# Side-chain swaps in a minibinder against ribonuclease VapC

The target is ribonuclease VapC from Pseudomonadota.

Target sequence: MIVDTSIIVALAAREASCVWIHRAFEAHPHERLRMSWVNIAEAGMVLERATGGASVELEGALRALGVEALEVDFQILGAAIGARSRFPLNFGDCFAYAHASLRREPLMTLDEDFLSSDLQTVVHPKRWPVAERVSARKPARRKLPR

Starting binder sequence: DDLEKLEKLEKKILKAEKKAGKNIKLVNQANFLLIGAKRVAKMDPEDRKEFIKKLAEALKELEKKVEEAMKKKK

All structures and binding effects described here come from computation, and only experiments could confirm them.

## Round 1: N28->H and E50->Q

Swapping N28->H and E50->Q in the starting binder, the first template, is predicted to diminish binding. N28, in the binder's second helix, hydrogen-bonds to target R14 and the backbone of target S55, while E50, in the third helix, only grazes target R32. The variant cannot be placed reliably. A histidine ring may fail to reproduce asparagine's hydrogen bonds, although the lost charge at position 50 could also matter.

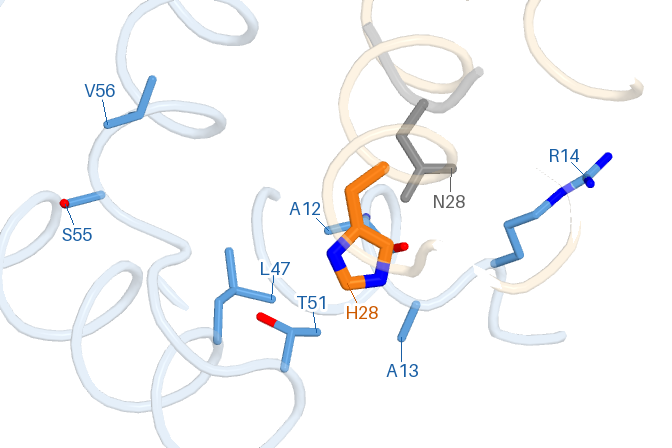
N28->H near target R14, S55 and V56, with the old side chain gray, the new one orange and target residues blue. Here and below, any dashes link polar atoms that lie close in one sampled model; the discussion ignores those that don't recur across predictions.

## Round 2: K25->D and N28->Q

With K25->D and N28->Q, predicted binding is weaker, and the template stays. Binder K25 originally rests against target A54, in the loop that N28 also binds. The variant's binding position is uncertain. Aspartate shortens one side chain and brings negative charge near target E57, while glutamine lengthens the other, so either could spoil the fit.

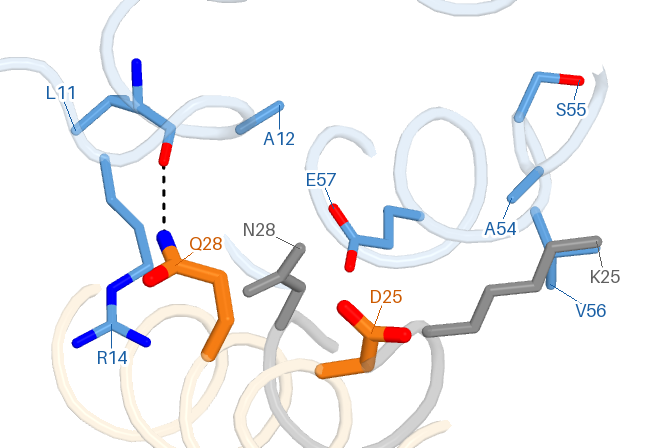
K25->D and N28->Q beside target R14, A54, S55 and E57.

## Round 3: N28->Q, M43->Q and E50->D

The combination of N28->Q, M43->Q and E50->D is disfavored by the calculation. Binder M43, in a loop, and E50 make only glancing contact with target P29 and R32, respectively. Again no dependable arrangement emerges. Every variant replacing N28 has lost ground, suggesting that its short amide suits this site, though none changes it alone.

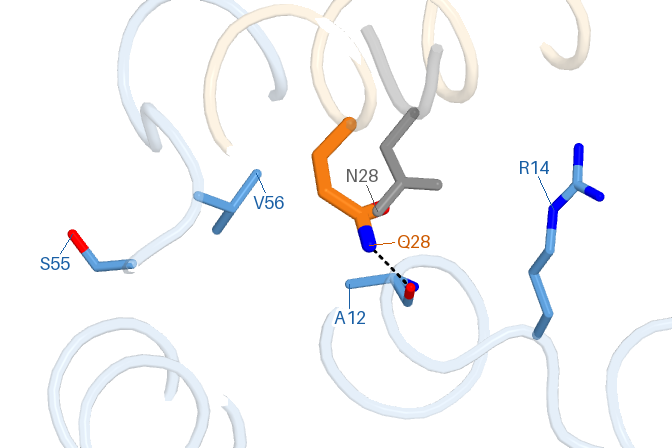
N28->Q with target A12, R14, S55 and V56.

## Round 4: L33->M, R39->D and E61->Q

Predicted affinity decreases with L33->M, R39->D and E61->Q. In the template, binder L33 lies against target A64, and binder E61 skims target R63. Binder R39 does more, leaning on target F25 and L33 and hydrogen-bonding to the backbone of target H28 and E31. Aspartate has neither that reach nor those hydrogen-bond donors, making it the leading suspect, but the swaps are not separated and the new complex is poorly defined.

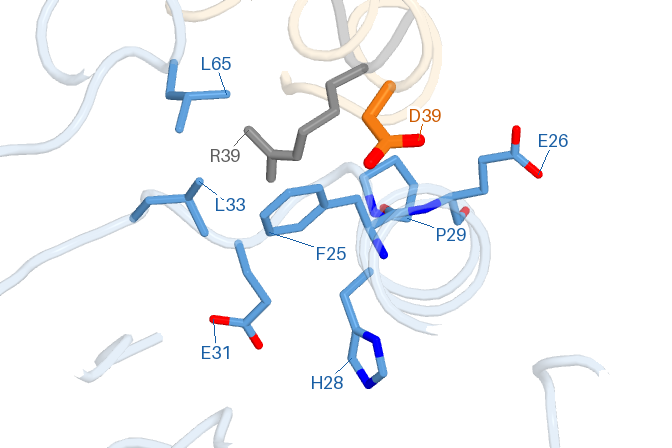
R39->D, laid onto the earlier design's pose, near target F25, H28, E31 and L33.

## Round 5: K38->D and K42->S

Together, K38->D and K42->S are predicted to boost binding, and this variant becomes the template. Both sit late in the binder's second helix. K38 had no lasting contact, whereas D38 forms a salt bridge with target R142. K42 lay against target P29, and the smaller serine just brushes target E26, P29 and R137. Trading two lysines for an acid and a neutral residue plausibly suits the target's basic tail, although their shares of the gain are unknown.

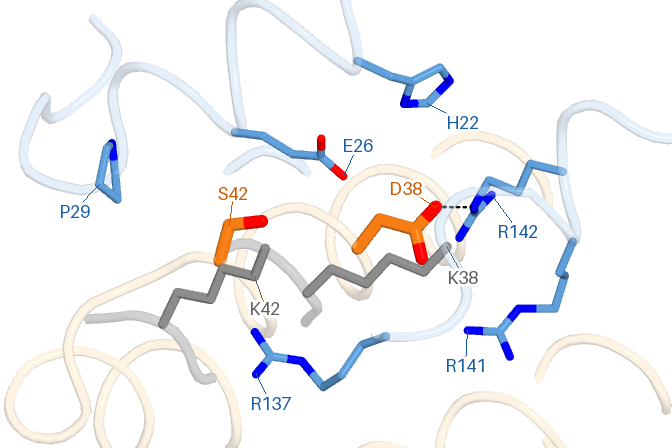
K38->D and K42->S with target E26, P29, R137, R141 and R142.

## Round 6: I24->Y

The single swap I24->Y is predicted to be damaging. Near the start of the binder's second helix, I24 has no persistent target contact in this template, and tyrosine gains none. The contacts leave the loss unexplained.

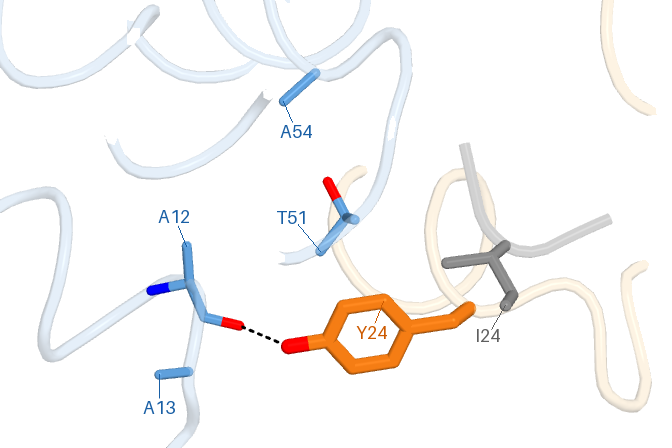
I24->Y near target A12, A13, T51 and A54.

## Round 7: E10->G, A37->D and F51->A

The calculation disfavors E10->G, A37->D and F51->A as a set. Binder E10, in the first helix, lightly touches target R141, A37 has no regular partner, and F51, in the third helix, presses against target R32 and G66. The variant yields no trustworthy complex. Losing the aromatic ring could leave a gap, while glycine and aspartate could each destabilize a helix.

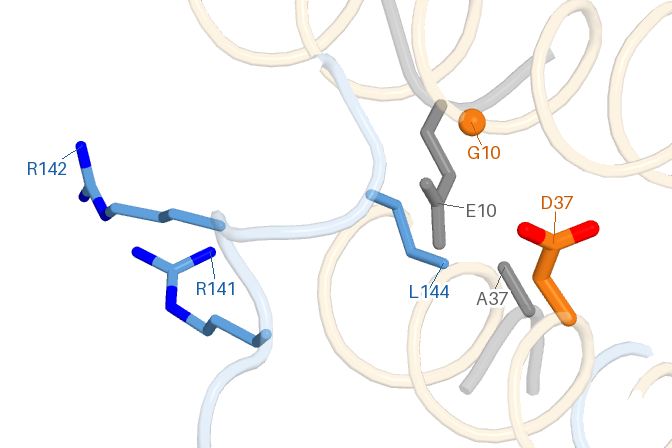
E10->G and A37->D near target R141, R142 and L144.

## Round 8: Q29->R

Predicted binding is weaker after Q29->R. Binder Q29, in the second helix, makes only faint contact with target E57. Arginine lies along E57 and forms a salt bridge with it, but also approaches the positively charged target R63. That repulsion may outweigh the attraction, a reminder to judge a new charge against all its neighbors.

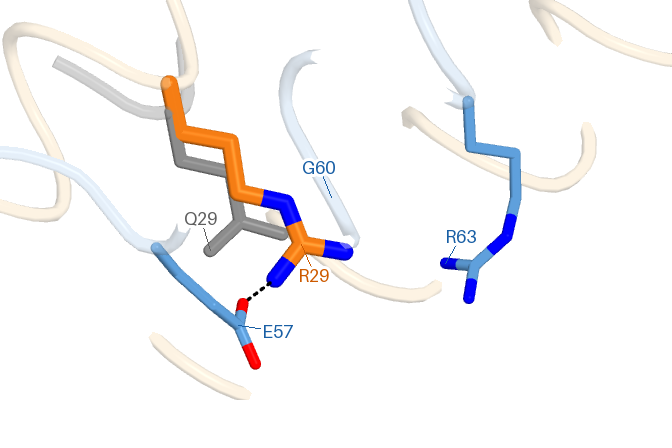
Q29->R with target E57, G60 and R63.

## Round 9: A58->L

A58->L is predicted to boost binding greatly and gives the new template. Alanine in the binder's third helix scarcely reaches target R63, whereas leucine settles against both R63 and A64. It probably fills spare room over this target helix, where the hydrocarbon stem of arginine offers a nonpolar surface.

Contacts also appear elsewhere. Binder N28 regains its hydrogen bond to target R14 and rests against target S55, and binder R39 bonds to the backbone of target L65. This one swap may help seat the whole binder.

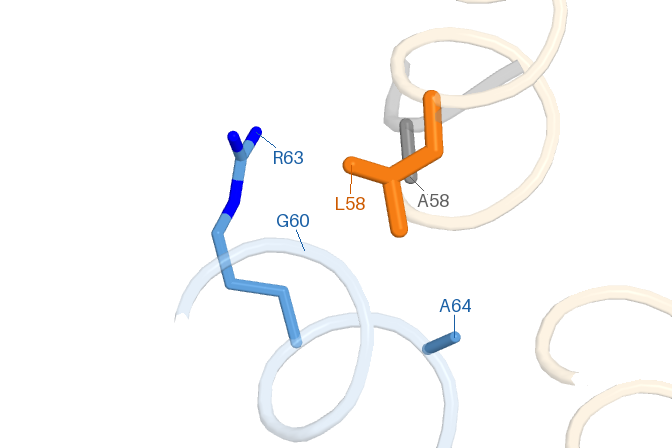
A58->L against target G60, R63 and A64.

## Round 10: E10->Y and F32->I

With E10->Y and F32->I, predicted affinity decreases sharply, and the template is kept. Binder E10 only skirts target A140, but F32, midway along the second helix, nestles among target L11, A12, A61 and L65. The variant has no well-defined placement. Isoleucine is hydrophobic too, yet shorter and branched, so it probably cannot fill the space a flat ring occupies. A contribution from Y10 cannot be excluded.

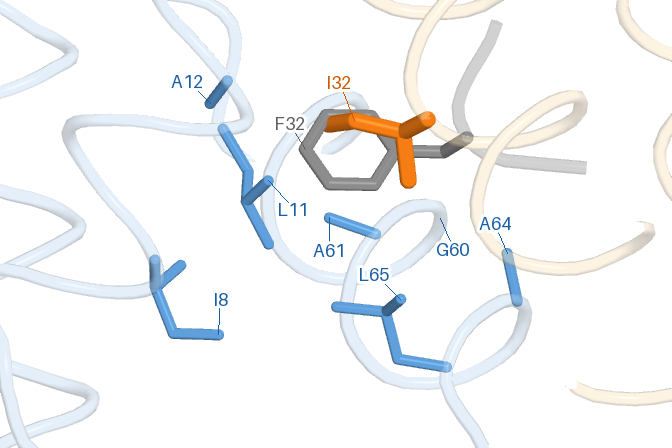
F32->I among target I8, L11, A12, A61 and L65.

## Round 11: I35->V

On its own, I35->V is predicted to diminish binding. Binder I35, one helical turn from F32, contacts target H22 and L65. Valine keeps these partners and adds target L11 and F25, so the contacts do not account for the decline. Touching more residues need not mean fitting them more snugly.

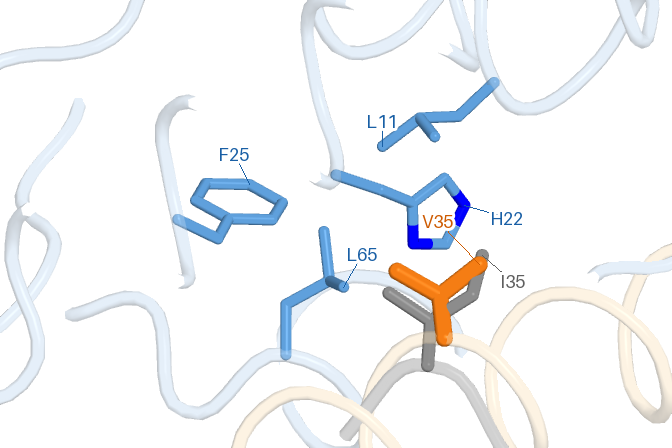
I35->V with target L11, H22, F25 and L65.

## Round 12: E10->K, I24->K and I35->V

The swaps E10->K, I24->K and I35->V are disfavored by the calculation. Binder K10 loses the fleeting contact with target A140, and K24 merely brushes target A54 where isoleucine now rests against target S55. V35 meets target L11, H22 and L65. Elsewhere, binder S42 and D44 settle against target E26 and H30, respectively, and binder D38 no longer crowds the like-charged E26, but these changes do not rescue the variant. Since valine alone is already unfavorable, the lysines' effect is unclear.

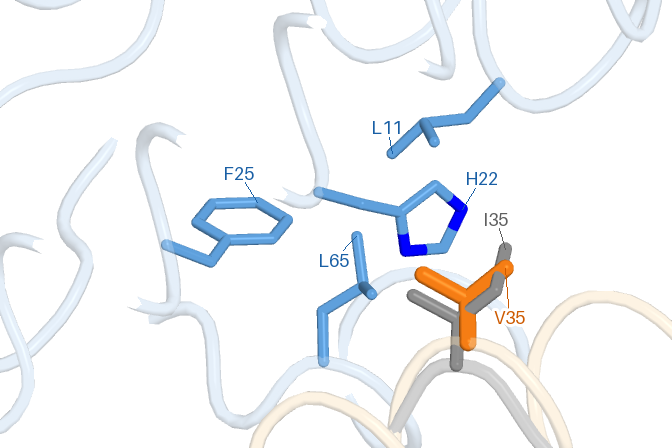
I35->V beside target L11, H22, F25 and L65.

## Round 13: I24->F and F32->Y

Pairing I24->F with F32->Y makes predicted binding weaker. Binder residue 24 exchanges target S55 for R14. Y32 keeps target L11 and A61 and hydrogen-bonds to target E57, but loses A12 and L65.

The binder also shifts. Its N28 leaves the backbone of target S55 for that of A12, and its K25 leaves target E57 and bonds to the backbone of G52. The tyrosine hydroxyl may draw the ring away from its nonpolar seat, though F24 could also drive the movement.

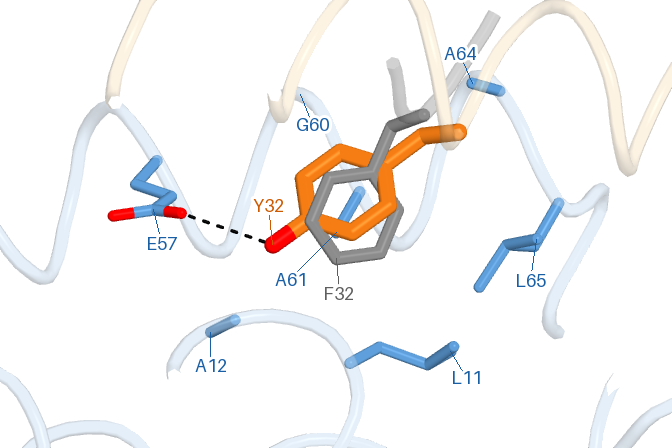
F32->Y with target L11, A12, E57, A61 and L65.

## Round 14: K5->L, Q29->L and D44->P

K5->L, Q29->L and D44->P are predicted to be advantageous, and all three pass into the template. Binder position 5, in the first helix, stays clear of the target. Q29 has no stable partner here, while L29 covers target G60, whose lack of a side chain leaves room for a nonpolar group. In the binder's loop, P44 rests on target H30, replacing aspartate's hydrogen bond and perhaps stiffening the turn.

Binder L58 also reaches target G60, and binder K65 pairs with target E57, although binder N28 lies less closely against target S55. Broader nonpolar coverage is a plausible explanation, but no swap can be credited individually.

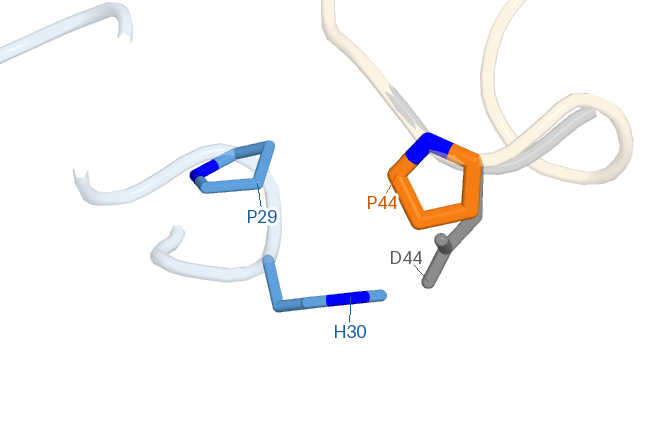
D44->P beside target P29 and H30.

## Round 15: K25->A, I35->V and K53->E

Predicted affinity is essentially unchanged by K25->A, I35->V and K53->E, so the template stands. Binder K25 stretches along target A54, V56 and E57, whereas alanine retains only a light touch on E57. V35 keeps isoleucine's partners and adds target F25, and position 53 remains off the interface. Binder N31 gains a hydrogen bond to the backbone of target L11. Gains and losses may cancel, or the cost of valine may depend on its surroundings.

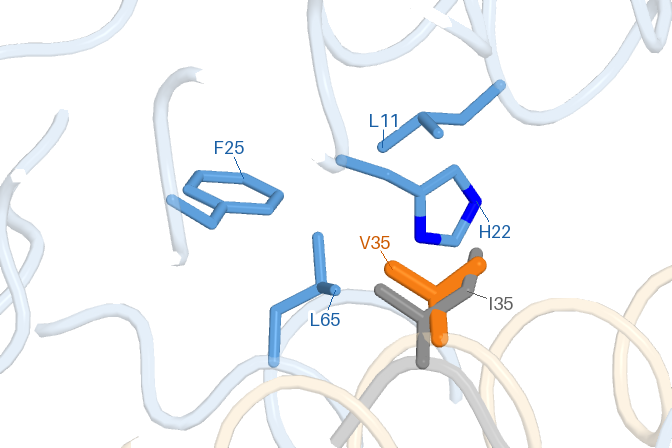
I35->V near target L11, H22, F25 and L65.

## Round 16: L62->A

L62->A is predicted to be tolerated, with no clear gain, and is not carried forward. Neither side chain at this position in the binder's third helix engages the target consistently, which fits the neutral result. Binder N28 regains close contact with target S55, without evident benefit.

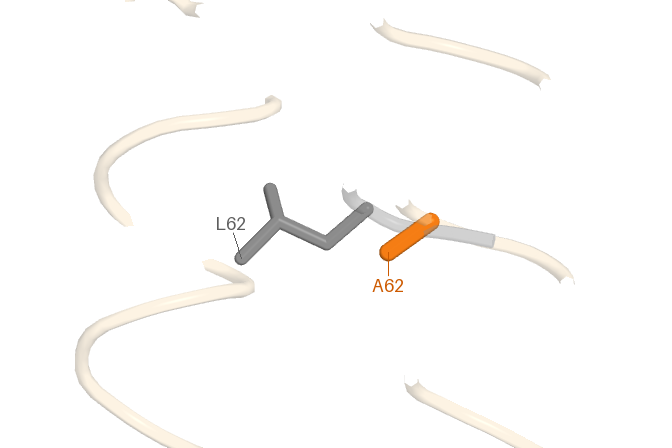
L62->A, with no target residue close enough to be drawn.

## Round 17: N31->F and L62->A

Predicted binding is far weaker with N31->F and L62->A, and the template is retained. Binder N31, in the second helix, lies against target R14, and the variant cannot be positioned with any certainty. Because L62->A alone is neutral, the loss points to phenylalanine. Its ring is probably too bulky for this polar edge of the interface.

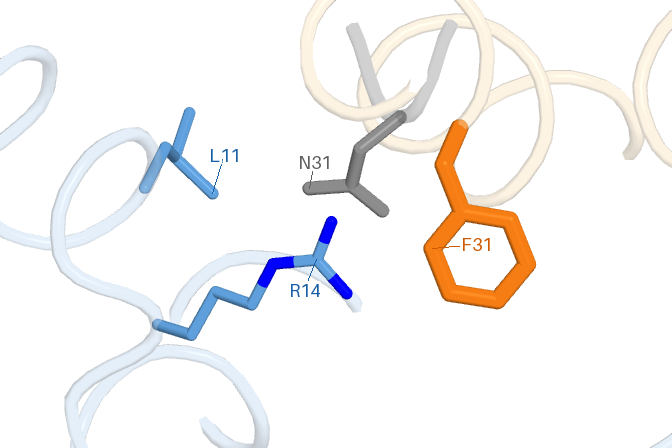
N31->F, laid onto the earlier design's pose, beside target L11 and R14.

## The resulting design

The best design is the template from round 14, carrying K5->L, Q29->L, K38->D, K42->S, D44->P and A58->L. Its predicted binding is far stronger than that of the starting binder, and its interface is modelled with confidence.

Final binder sequence: DDLELLEKLEKKILKAEKKAGKNIKLVNLANFLLIGADRVASMPPEDRKEFIKKLAELLKELEKKVEEAMKKKK

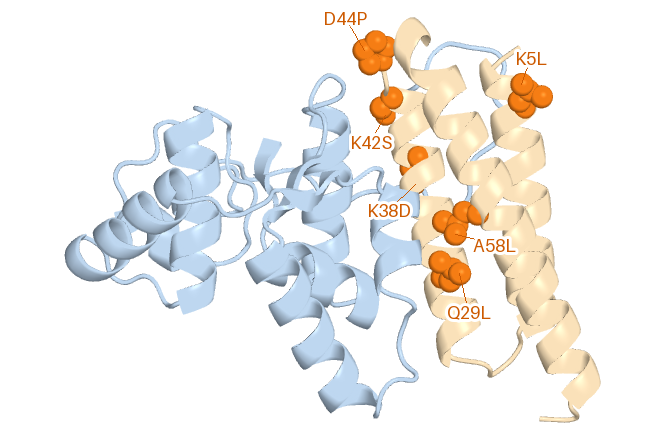
The final complex, with the target pale blue, the binder pale orange and side chains that differ from the start shown as orange spheres.

## What the target wants from a binder

The predictions favor a closely fitted nonpolar center. Binder F32 and I35 cover the patch around target L11 and L65, while binder L29, L33, L55 and L58 line the target helix around G60 and A64. Leucine at 58 gives the clearest single gain. Binder F51 extends the packing to target R32 and G66.

At the edges, the favored designs keep small amides at binder positions 28 and 31, near target R14 and S55, and a long hydrogen-bond donor, R39, that reaches the target backbone. Complementary charges surround them: binder E10 and D38 pair with target R141, binder D47 and E50 with target R32, binder E61 with target R63, and binder K65 with target E57. Most of these pairs are not tested individually.

The calculations argue against a bulky ring at binder position 31, tyrosine at 24, arginine at 29 beside target R63, and, in at least one template, valine at 35. On evidence from combined swaps, they also favor leaving binder N28, F32, R39 and F51 intact.